Side-chain swaps in a minibinder against Cupriavidus acetoacetate decarboxylase

A phenylalanine on a helix near the C-terminus of Cupriavidus acetoacetate decarboxylase marked the site, where leucines and isoleucines of an 87-residue minibinder gathered around its ring. All structures and binding effects described here were computed, not measured, and may be mistaken.

Target sequence: MRKPKPTSRPCGHVLHTDPHLYVLARYAPRPDEPDYCRASCEALDAENPELGNGLVFYLSPFDAYLDAAFRSAPGEPFHVVPAVAFDPREMICEHGGKLHYFLHFGWCASDGKLVMRRHGSLASVYLRETLQVPPAKLHTIDLKIRTDDLAHHRYTREQAGLYAYTETFEQILALDERSRRQQVGRAIENMPERTTADALVNQLAMYDPEAAQWHFIPFEVFVSRLGEGRRRA

Starting binder: PSLAEILLQLLQGQIDDKNVKKAKVKIEIDEEKDEQELEIRIKYKNGDKRIIKIFFGKGGKRIIITGYRKPADADEYSAQLLVINRD

The two are predicted to dock like this:
Amino acid sequence: MRKPKPTSRPCGHVLHTDPHLYVLARYAPRPDEPDYCRASCEALDAENPELGNGLVFYLSPFDAYLDAAFRSAPGEPFHVVPAVAFDPREMICEHGGKLHYFLHFGWCASDGKLVMRRHGSLASVYLRETLQVPPAKLHTIDLKIRTDDLAHHRYTREQAGLYAYTETFEQILALDERSRRQQVGRAIENMPERTTADALVNQLAMYDPEAAQWHFIPFEVFVSRLGEGRRRA
Amino acid sequence: PSLAEILLQLLQGQIDDKNVKKAKVKIEIDEEKDEQELEIRIKYKNGDKRIIKIFFGKGGKRIIITGYRKPADADEYSAQLLVINRD
Repeated sequence: MRKPKPTSRPCGHVLHTDPHLYVLARYAPRPDEPDYCRASCEALDAENPELGNGLVFYLSPFDAYLDAAFRSAPGEPFHVVPAVAFDPREMICEHGGKLHYFLHFGWCASDGKLVMRRHGSLASVYLRETLQVPPAKLHTIDLKIRTDDLAHHRYTREQAGLYAYTETFEQILALDERSRRQQVGRAIENMPERTTADALVNQLAMYDPEAAQWHFIPFEVFVSRLGEGRRRA
Repeated sequence: PSLAEILLQLLQGQIDDKNVKKAKVKIEIDEEKDEQELEIRIKYKNGDKRIIKIFFGKGGKRIIITGYRKPADADEYSAQLLVINRD
């Protein structure tokens, strides 16, 4: 018996992702912004803003909570929401039928220090992709993260000794707000020194909430698998 | 040394790999745009090919790292793109 296809979505939801993904969102957009701008985005090219923006997705819910703590401003908090709760259709239409996105891959580091962005949040490494969404698919948008992208994300964690990294996701999602705040606070307390945006990014950093420890891998190691496809025996 | 030259030093192990047949390195620096690019092209002894590109946008605000691979038995390169926003 073949597995049934998902034939229903929560009422009003048009986006499905495989695997589950998370976004950061404010309650409302800033004045003069489209509604989708309440979600955290990155410019495709800050020097050429007509190229538009990409939506930031997180595979790790803990990384989403941690980034929310640093991206939030007084009176403009970011909240972690499932990506399926976000409606990307206006964004897609404004981008010529494309959903540009940045998958949060890890944190930037320089010689054991976390790199800060110039505006004060943590600097991140993103995997960038574009999904083409034809008009016929605007009400049933399916985003599947490429297997080799998931494998690369897993590889970098394994190089830091984190072999059960994704198995913690459900535990993090089950935390109540108080426990979540405590674990995010612990990650911040355990942070190594921070350095300026001008520092050489020579490492990828990641946090293990189970062990409450920050880990680092060299730039060469996390670049080593770029573009690697599946190999046959 | 430039950012491109520093990252080349960090990636030297990719070039010095025993399985590498040939490697070419290109660094371009555009002082007017304040941009830099490192390109490393690798051909392996088994016929596999790889390209690593690292682009530093104006003022180092954006770093784009592109990896291309073409196994010897493939018709086309596959690509993966990483982005770092420092601004």

The binder's first helix and its third and fourth strands surrounded this ring, target Phe219. Its fifth strand paired with target Tyr126 and Arg128, and its tail followed target Arg117 and Arg118. Each mutant carried swaps in the binder and was compared with the incumbent, the best design so far.

(1) L10K replaced a leucine of the binder's helix that rested against target Asn202. The predicted effect was strongly negative. The lysine lay against target Glu220 instead, and binder Leu7 and Leu11 lost touch with target Leu200 and Phe219, respectively. A charge here probably unsettled the helix's nonpolar face.

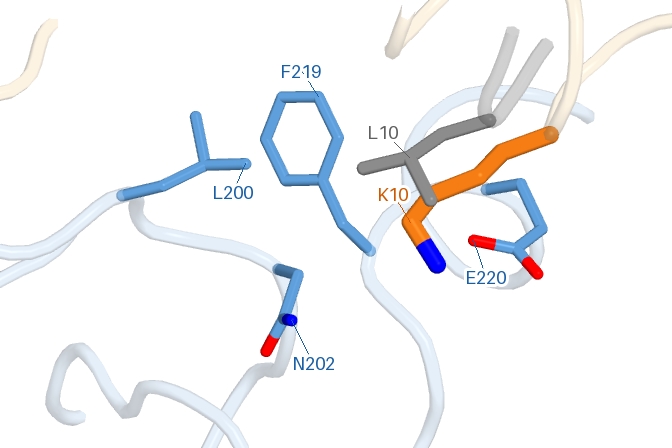
L10K near target Leu200, Asn202, Phe219 and Glu220, with the old side chain gray, the new one orange and target residues blue. Dashes in these pictures mark polar contacts in a single prediction; the description keeps to bonds found in a majority of the models.

(2) R50D exchanged a third-strand arginine that hydrogen-bonded to the backbone of target Val223 and Ser224. Predicted binding was essentially unchanged, and the incumbent stayed. The aspartate found no lasting partner, suggesting that the arginine's bonds had contributed little.

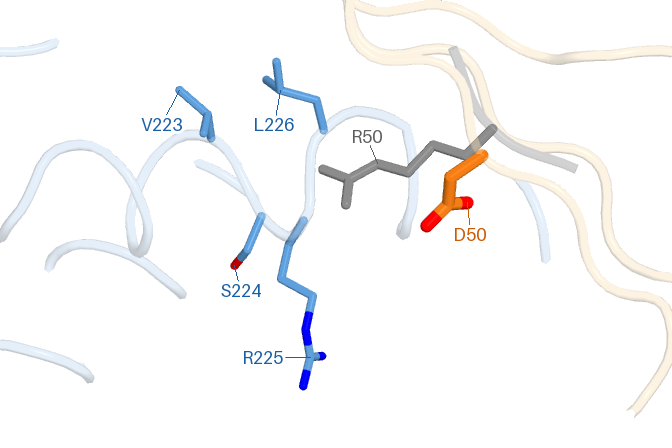
R50D beside target Val223, Ser224, Arg225 and Leu226.

(3) L10H/V83E altered the leucine next to target Asn202 and a fifth-strand valine touching target Phe102 and Arg128. The pair was predicted to impair binding. Binder His10 still met Asn202, while Glu83 kept the backbone pairing with target Tyr126 and formed a salt bridge to Arg128. Stripping water from either polar group may have cost more than the bridge returned.

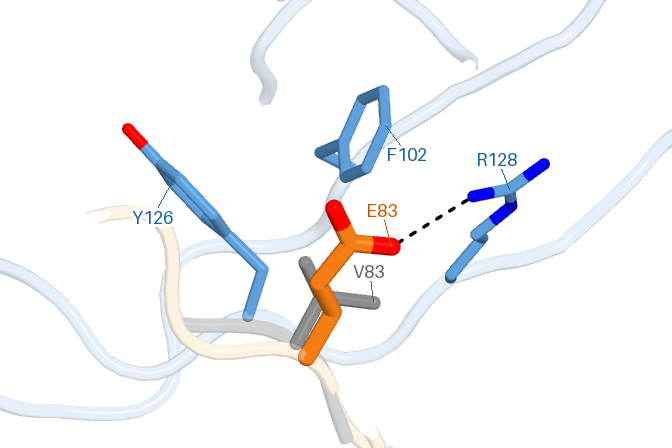
V83E with target Phe102, Tyr126 and Arg128.

(4) K58L/A79R changed a loop lysine lying against target Glu47 and a fifth-strand alanine whose backbone bonded to target Arg146. The predicted effect was negative. Both contacts survived, although the binder's helix lost contact with target Leu200 and Asn202. Nothing at the swapped positions explained the result.

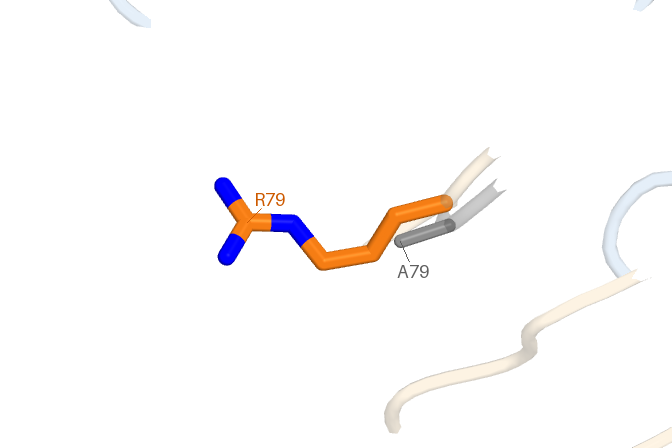
A79R, with no target residue near enough to be drawn.

(5) L11Y/N85H replaced a helix leucine touching target Phe219, Glu220 and Val223, and a fifth-strand asparagine hydrogen-bonded to target Glu42. This mutant was predicted to impair binding. Binder His85 reached target Phe102 and Tyr126 but lacked the Glu42 bond, while binder Tyr11, Leu7 and Ile54 all missed Phe219. Either the disturbed cluster or the lost bond could have been responsible.

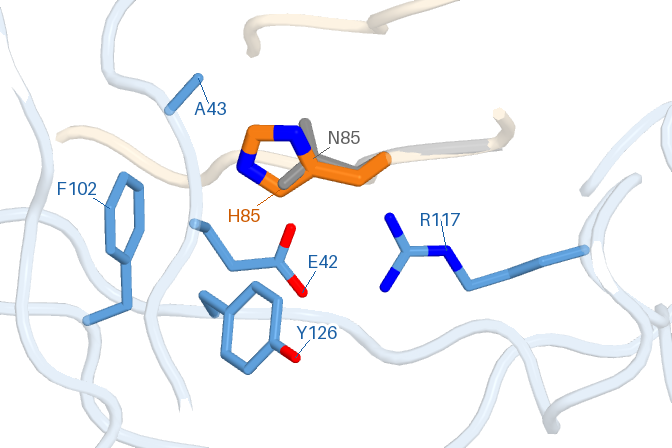
N85H among target Glu42, Ala43, Phe102, Arg117 and Tyr126.

(6) R62T/I65V shortened two fourth-strand residues, an arginine bonded to the backbone of target Ala43 and an isoleucine against target Phe219 and Leu226. The predicted effect was neutral. Binder Thr62 only grazed target Ala46, while Val65 retained both nonpolar partners and added target Val223. The smaller branched side chain apparently sufficed.

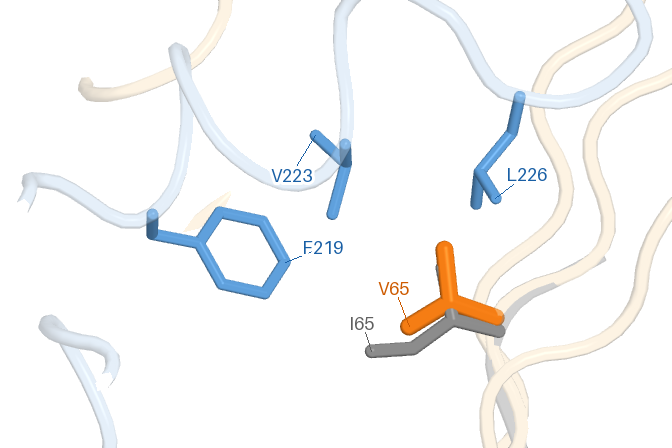
I65V facing target Phe219, Val223 and Leu226.

(7) S78Q/L82V changed two fifth-strand residues, a serine bonded to the backbone of target Gly227 and a leucine nestled among target Phe105, Val125, Leu127, Phe222 and Leu226. Predicted binding stayed about level. Binder Val82 reached only Phe222 and Leu226, while Gln78 met target Arg230 and binder Ile84 met target Phe219. These gains may have offset the emptier pocket.

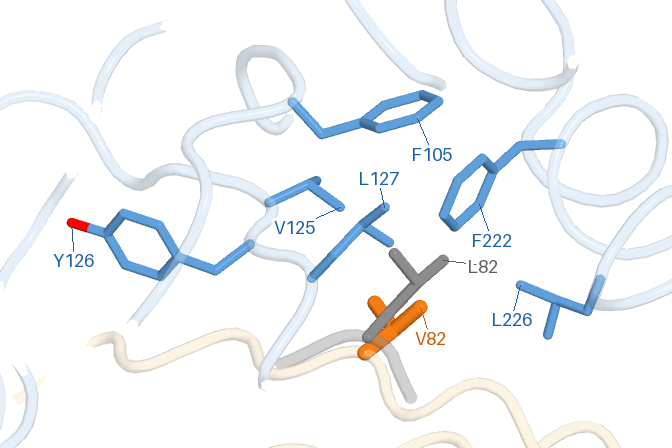
L82V amid target Phe105, Val125, Tyr126, Leu127, Phe222 and Leu226.

(8) A79I/Q80K replaced the alanine bonded to target Arg146 and a glutamine that hydrogen-bonded to target Asp149, His152 and the Gly227 backbone. The predicted effect was negative. Binder Lys80 formed salt bridges with target Asp148 and Asp149 but lost the Gly227 bond, and Ile79 scarcely reached Arg146. A neutral amide may have suited this polar site better, though the isoleucine could also have been at fault.

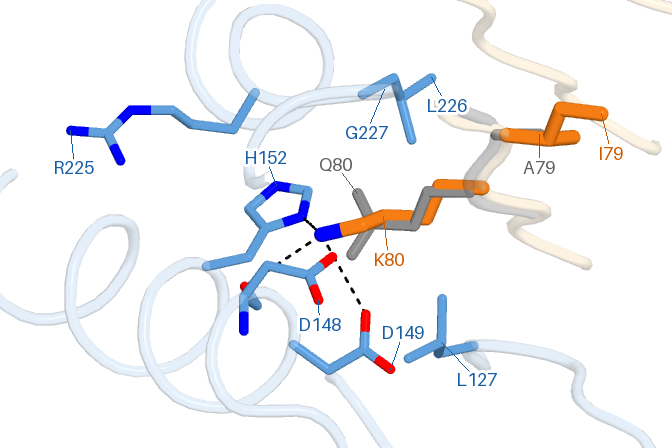
A79I/Q80K with target Leu127, Asp148, Asp149, His152, Leu226 and Gly227.

(9) R86L exchanged a tail arginine that touched target Ala197 and Asp198 and paired its backbone with target Arg118, bringing two positive charges close. The swap was predicted to improve binding, and this mutant displaced the starting design as incumbent. The leucine kept the pairing and settled against target Ala197 and Val201. Relief of repulsion and added nonpolar contact probably both helped.

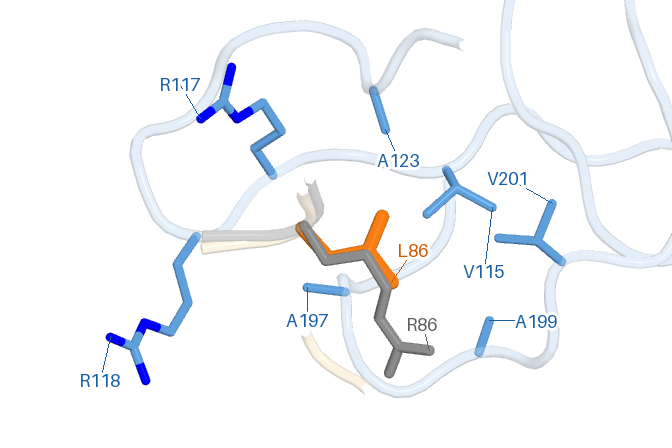
R86L near target Val115, Arg117, Arg118, Ala197 and Val201.

(10) L7R/A79E altered a helix leucine touching target Leu200 and Phe219, and the alanine whose backbone now bonded to target Arg230. Little change in binding was predicted, and neither swap was kept. Binder Arg7 still touched Phe219 and bonded to the backbone of target Val201, while the Glu79 backbone bonded to target Arg146. Arginine's long hydrocarbon stem may have stood in for leucine.

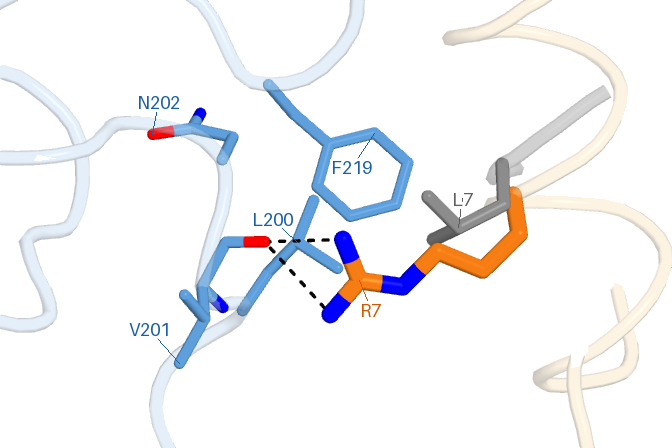
L7R beside target Leu200, Val201, Asn202 and Phe219.

(11) L81F/I84L changed a fifth-strand leucine that paired with and leaned on target Arg128, and an isoleucine against target Cys108 and Val125. Together they were predicted to impair binding. Binder Phe81 kept only the backbone pairing, whereas Leu84 retained its neighbors and added target Val201. The ring may have fitted poorly, or the strand may have missed isoleucine's β-branching, which favors an extended backbone.

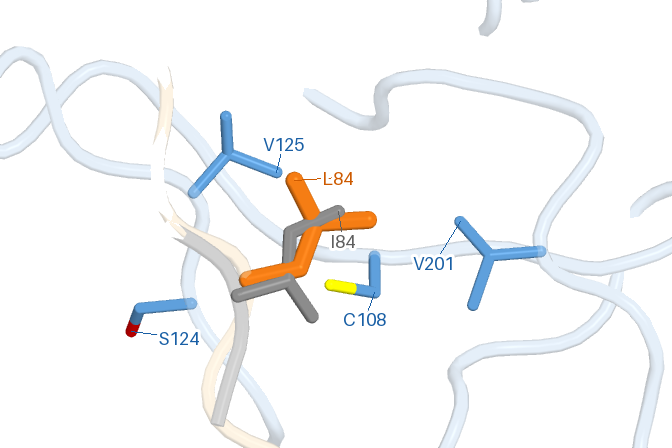
I84L with target Cys108, Ser124, Val125 and Val201.

(12) R69F/L81T replaced a fourth-strand arginine that only brushed target Leu226 through Gly229, and the leucine against target Arg128. The predicted effect was positive, and both swaps joined R86L in the incumbent. Binder Phe69 lay against target Gly227 and Glu228, and Thr81 preserved both kinds of contact with Arg128. The ring may have covered the target loop better, and threonine may have steadied the strand, but neither was tested alone.

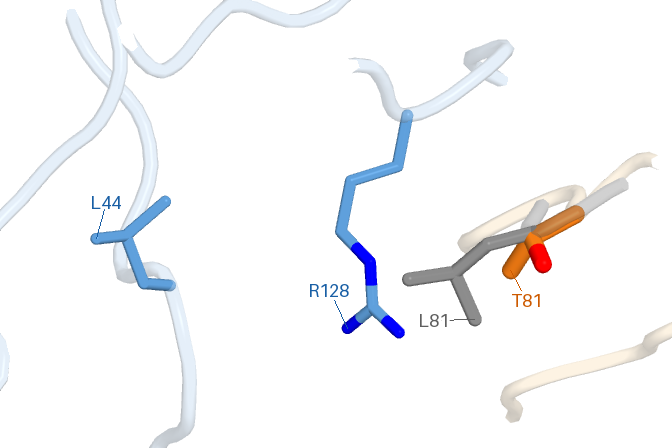
L81T next to target Leu44 and Arg128.

(13) Q80K/L86W altered the glutamine now bonded to target Asp148, Asp149 and Gly227, and the tail leucine touching target Val201. This mutant was predicted to impair binding severely. Binder Lys80 again bridged both aspartates but approached the like charge of target Arg230, and Trp86 lost the backbone pairing with target Arg118. Tryptophan's bulk plausibly shifted the tail, adding to any cost of the lysine.

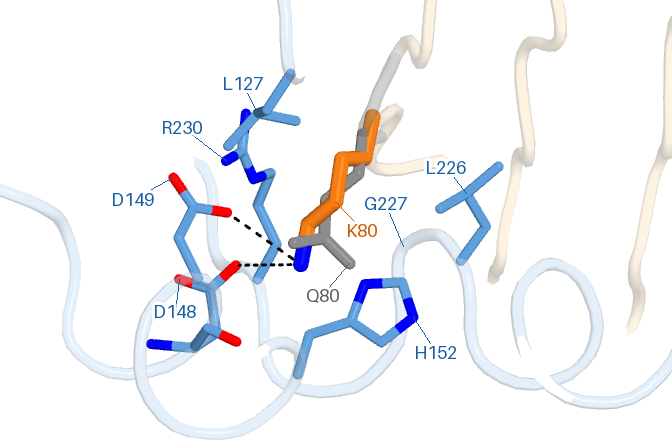
Q80K among target Leu127, Asp148, Asp149, His152, Leu226 and Arg230.

(14) R62T, now alone, removed an arginine that bonded to the backbone of target Leu44, touched target Asp45 and sat near target Arg128. The predicted effect was neutral, and the incumbent remained. The threonine merely skimmed Leu44 and Asp45. As in the sixth mutant, the arginine appeared dispensable.

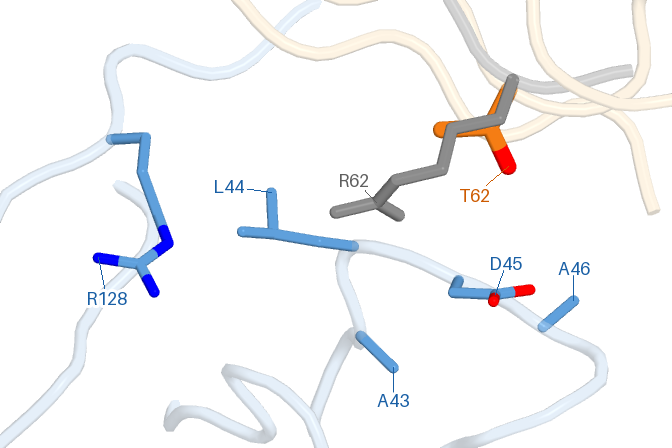
R62T with target Ala43, Leu44, Asp45, Ala46 and Arg128.

(15) G13H added a side chain where a helix glycine had made marginal contact with target Glu220. Predicted binding hardly moved, so the glycine stayed. The histidine hydrogen-bonded to Glu220 while the backbone of binder Gln14 ceased to, perhaps an even trade.

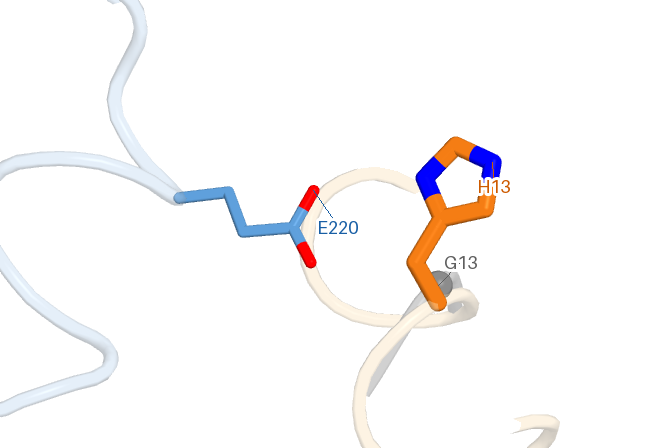
G13H beside target Glu220.

(16) K58N replaced the loop lysine, whose backbone now bonded to target Glu47. No appreciable effect was predicted, and the swap was not retained. The asparagine made the same bond, as might be expected of a main-chain contact.

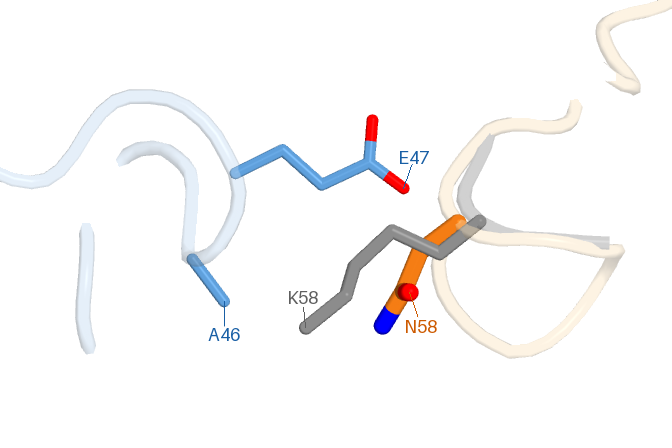
K58N near target Ala46 and Glu47.

The best design overall was the twelfth mutant, which carried R69F/L81T/R86L. These swaps were predicted to improve binding greatly over the start, and the interface was modelled with confidence.

Final binder: PSLAEILLQLLQGQIDDKNVKKAKVKIEIDEEKDEQELEIRIKYKNGDKRIIKIFFGKGGKRIIITGYFKPADADEYSAQTLVINLD

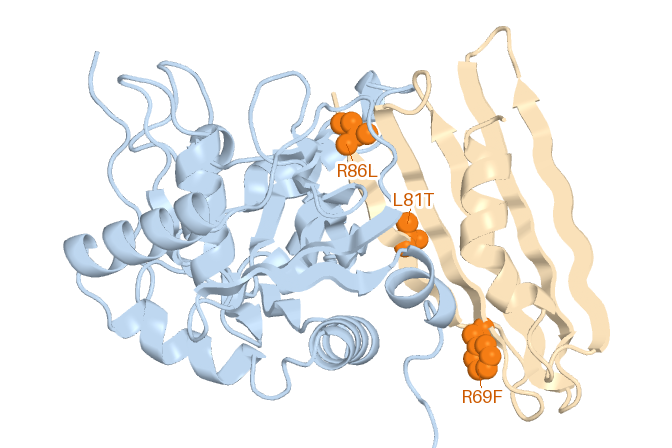
The final complex, with the target pale blue, the binder pale orange and the side chains of R69F/L81T/R86L as orange spheres.

The predictions favored a binder whose positions 81, 83 and 86 paired backbones with target Arg128, Tyr126 and Arg118, with aliphatic side chains at 82 to 84 covering the adjacent nonpolar surface. The one gain traced to a single swap came from leucine at binder position 86, near target Val201 and Arg118. Phenylalanine at 69 and threonine at 81 were favored as a pair, and glutamine at 80 supplied hydrogen bonds to the target's aspartates. Around target Phe219, the best design kept aliphatic residues at binder positions 7, 10, 11, 54 and 65, although mutants with Arg7 or Val65 were tolerated. Binder positions 13, 50, 58 and 62 each accepted a polar swap with little effect.

The predictions argued most directly against lysine at binder position 10. With less certainty, since the swaps came in pairs, they also disfavored large aromatic rings at 11, 81 and 86, and Lys80 or Glu83, whose new salt bridges appeared only in mutants predicted to bind less well.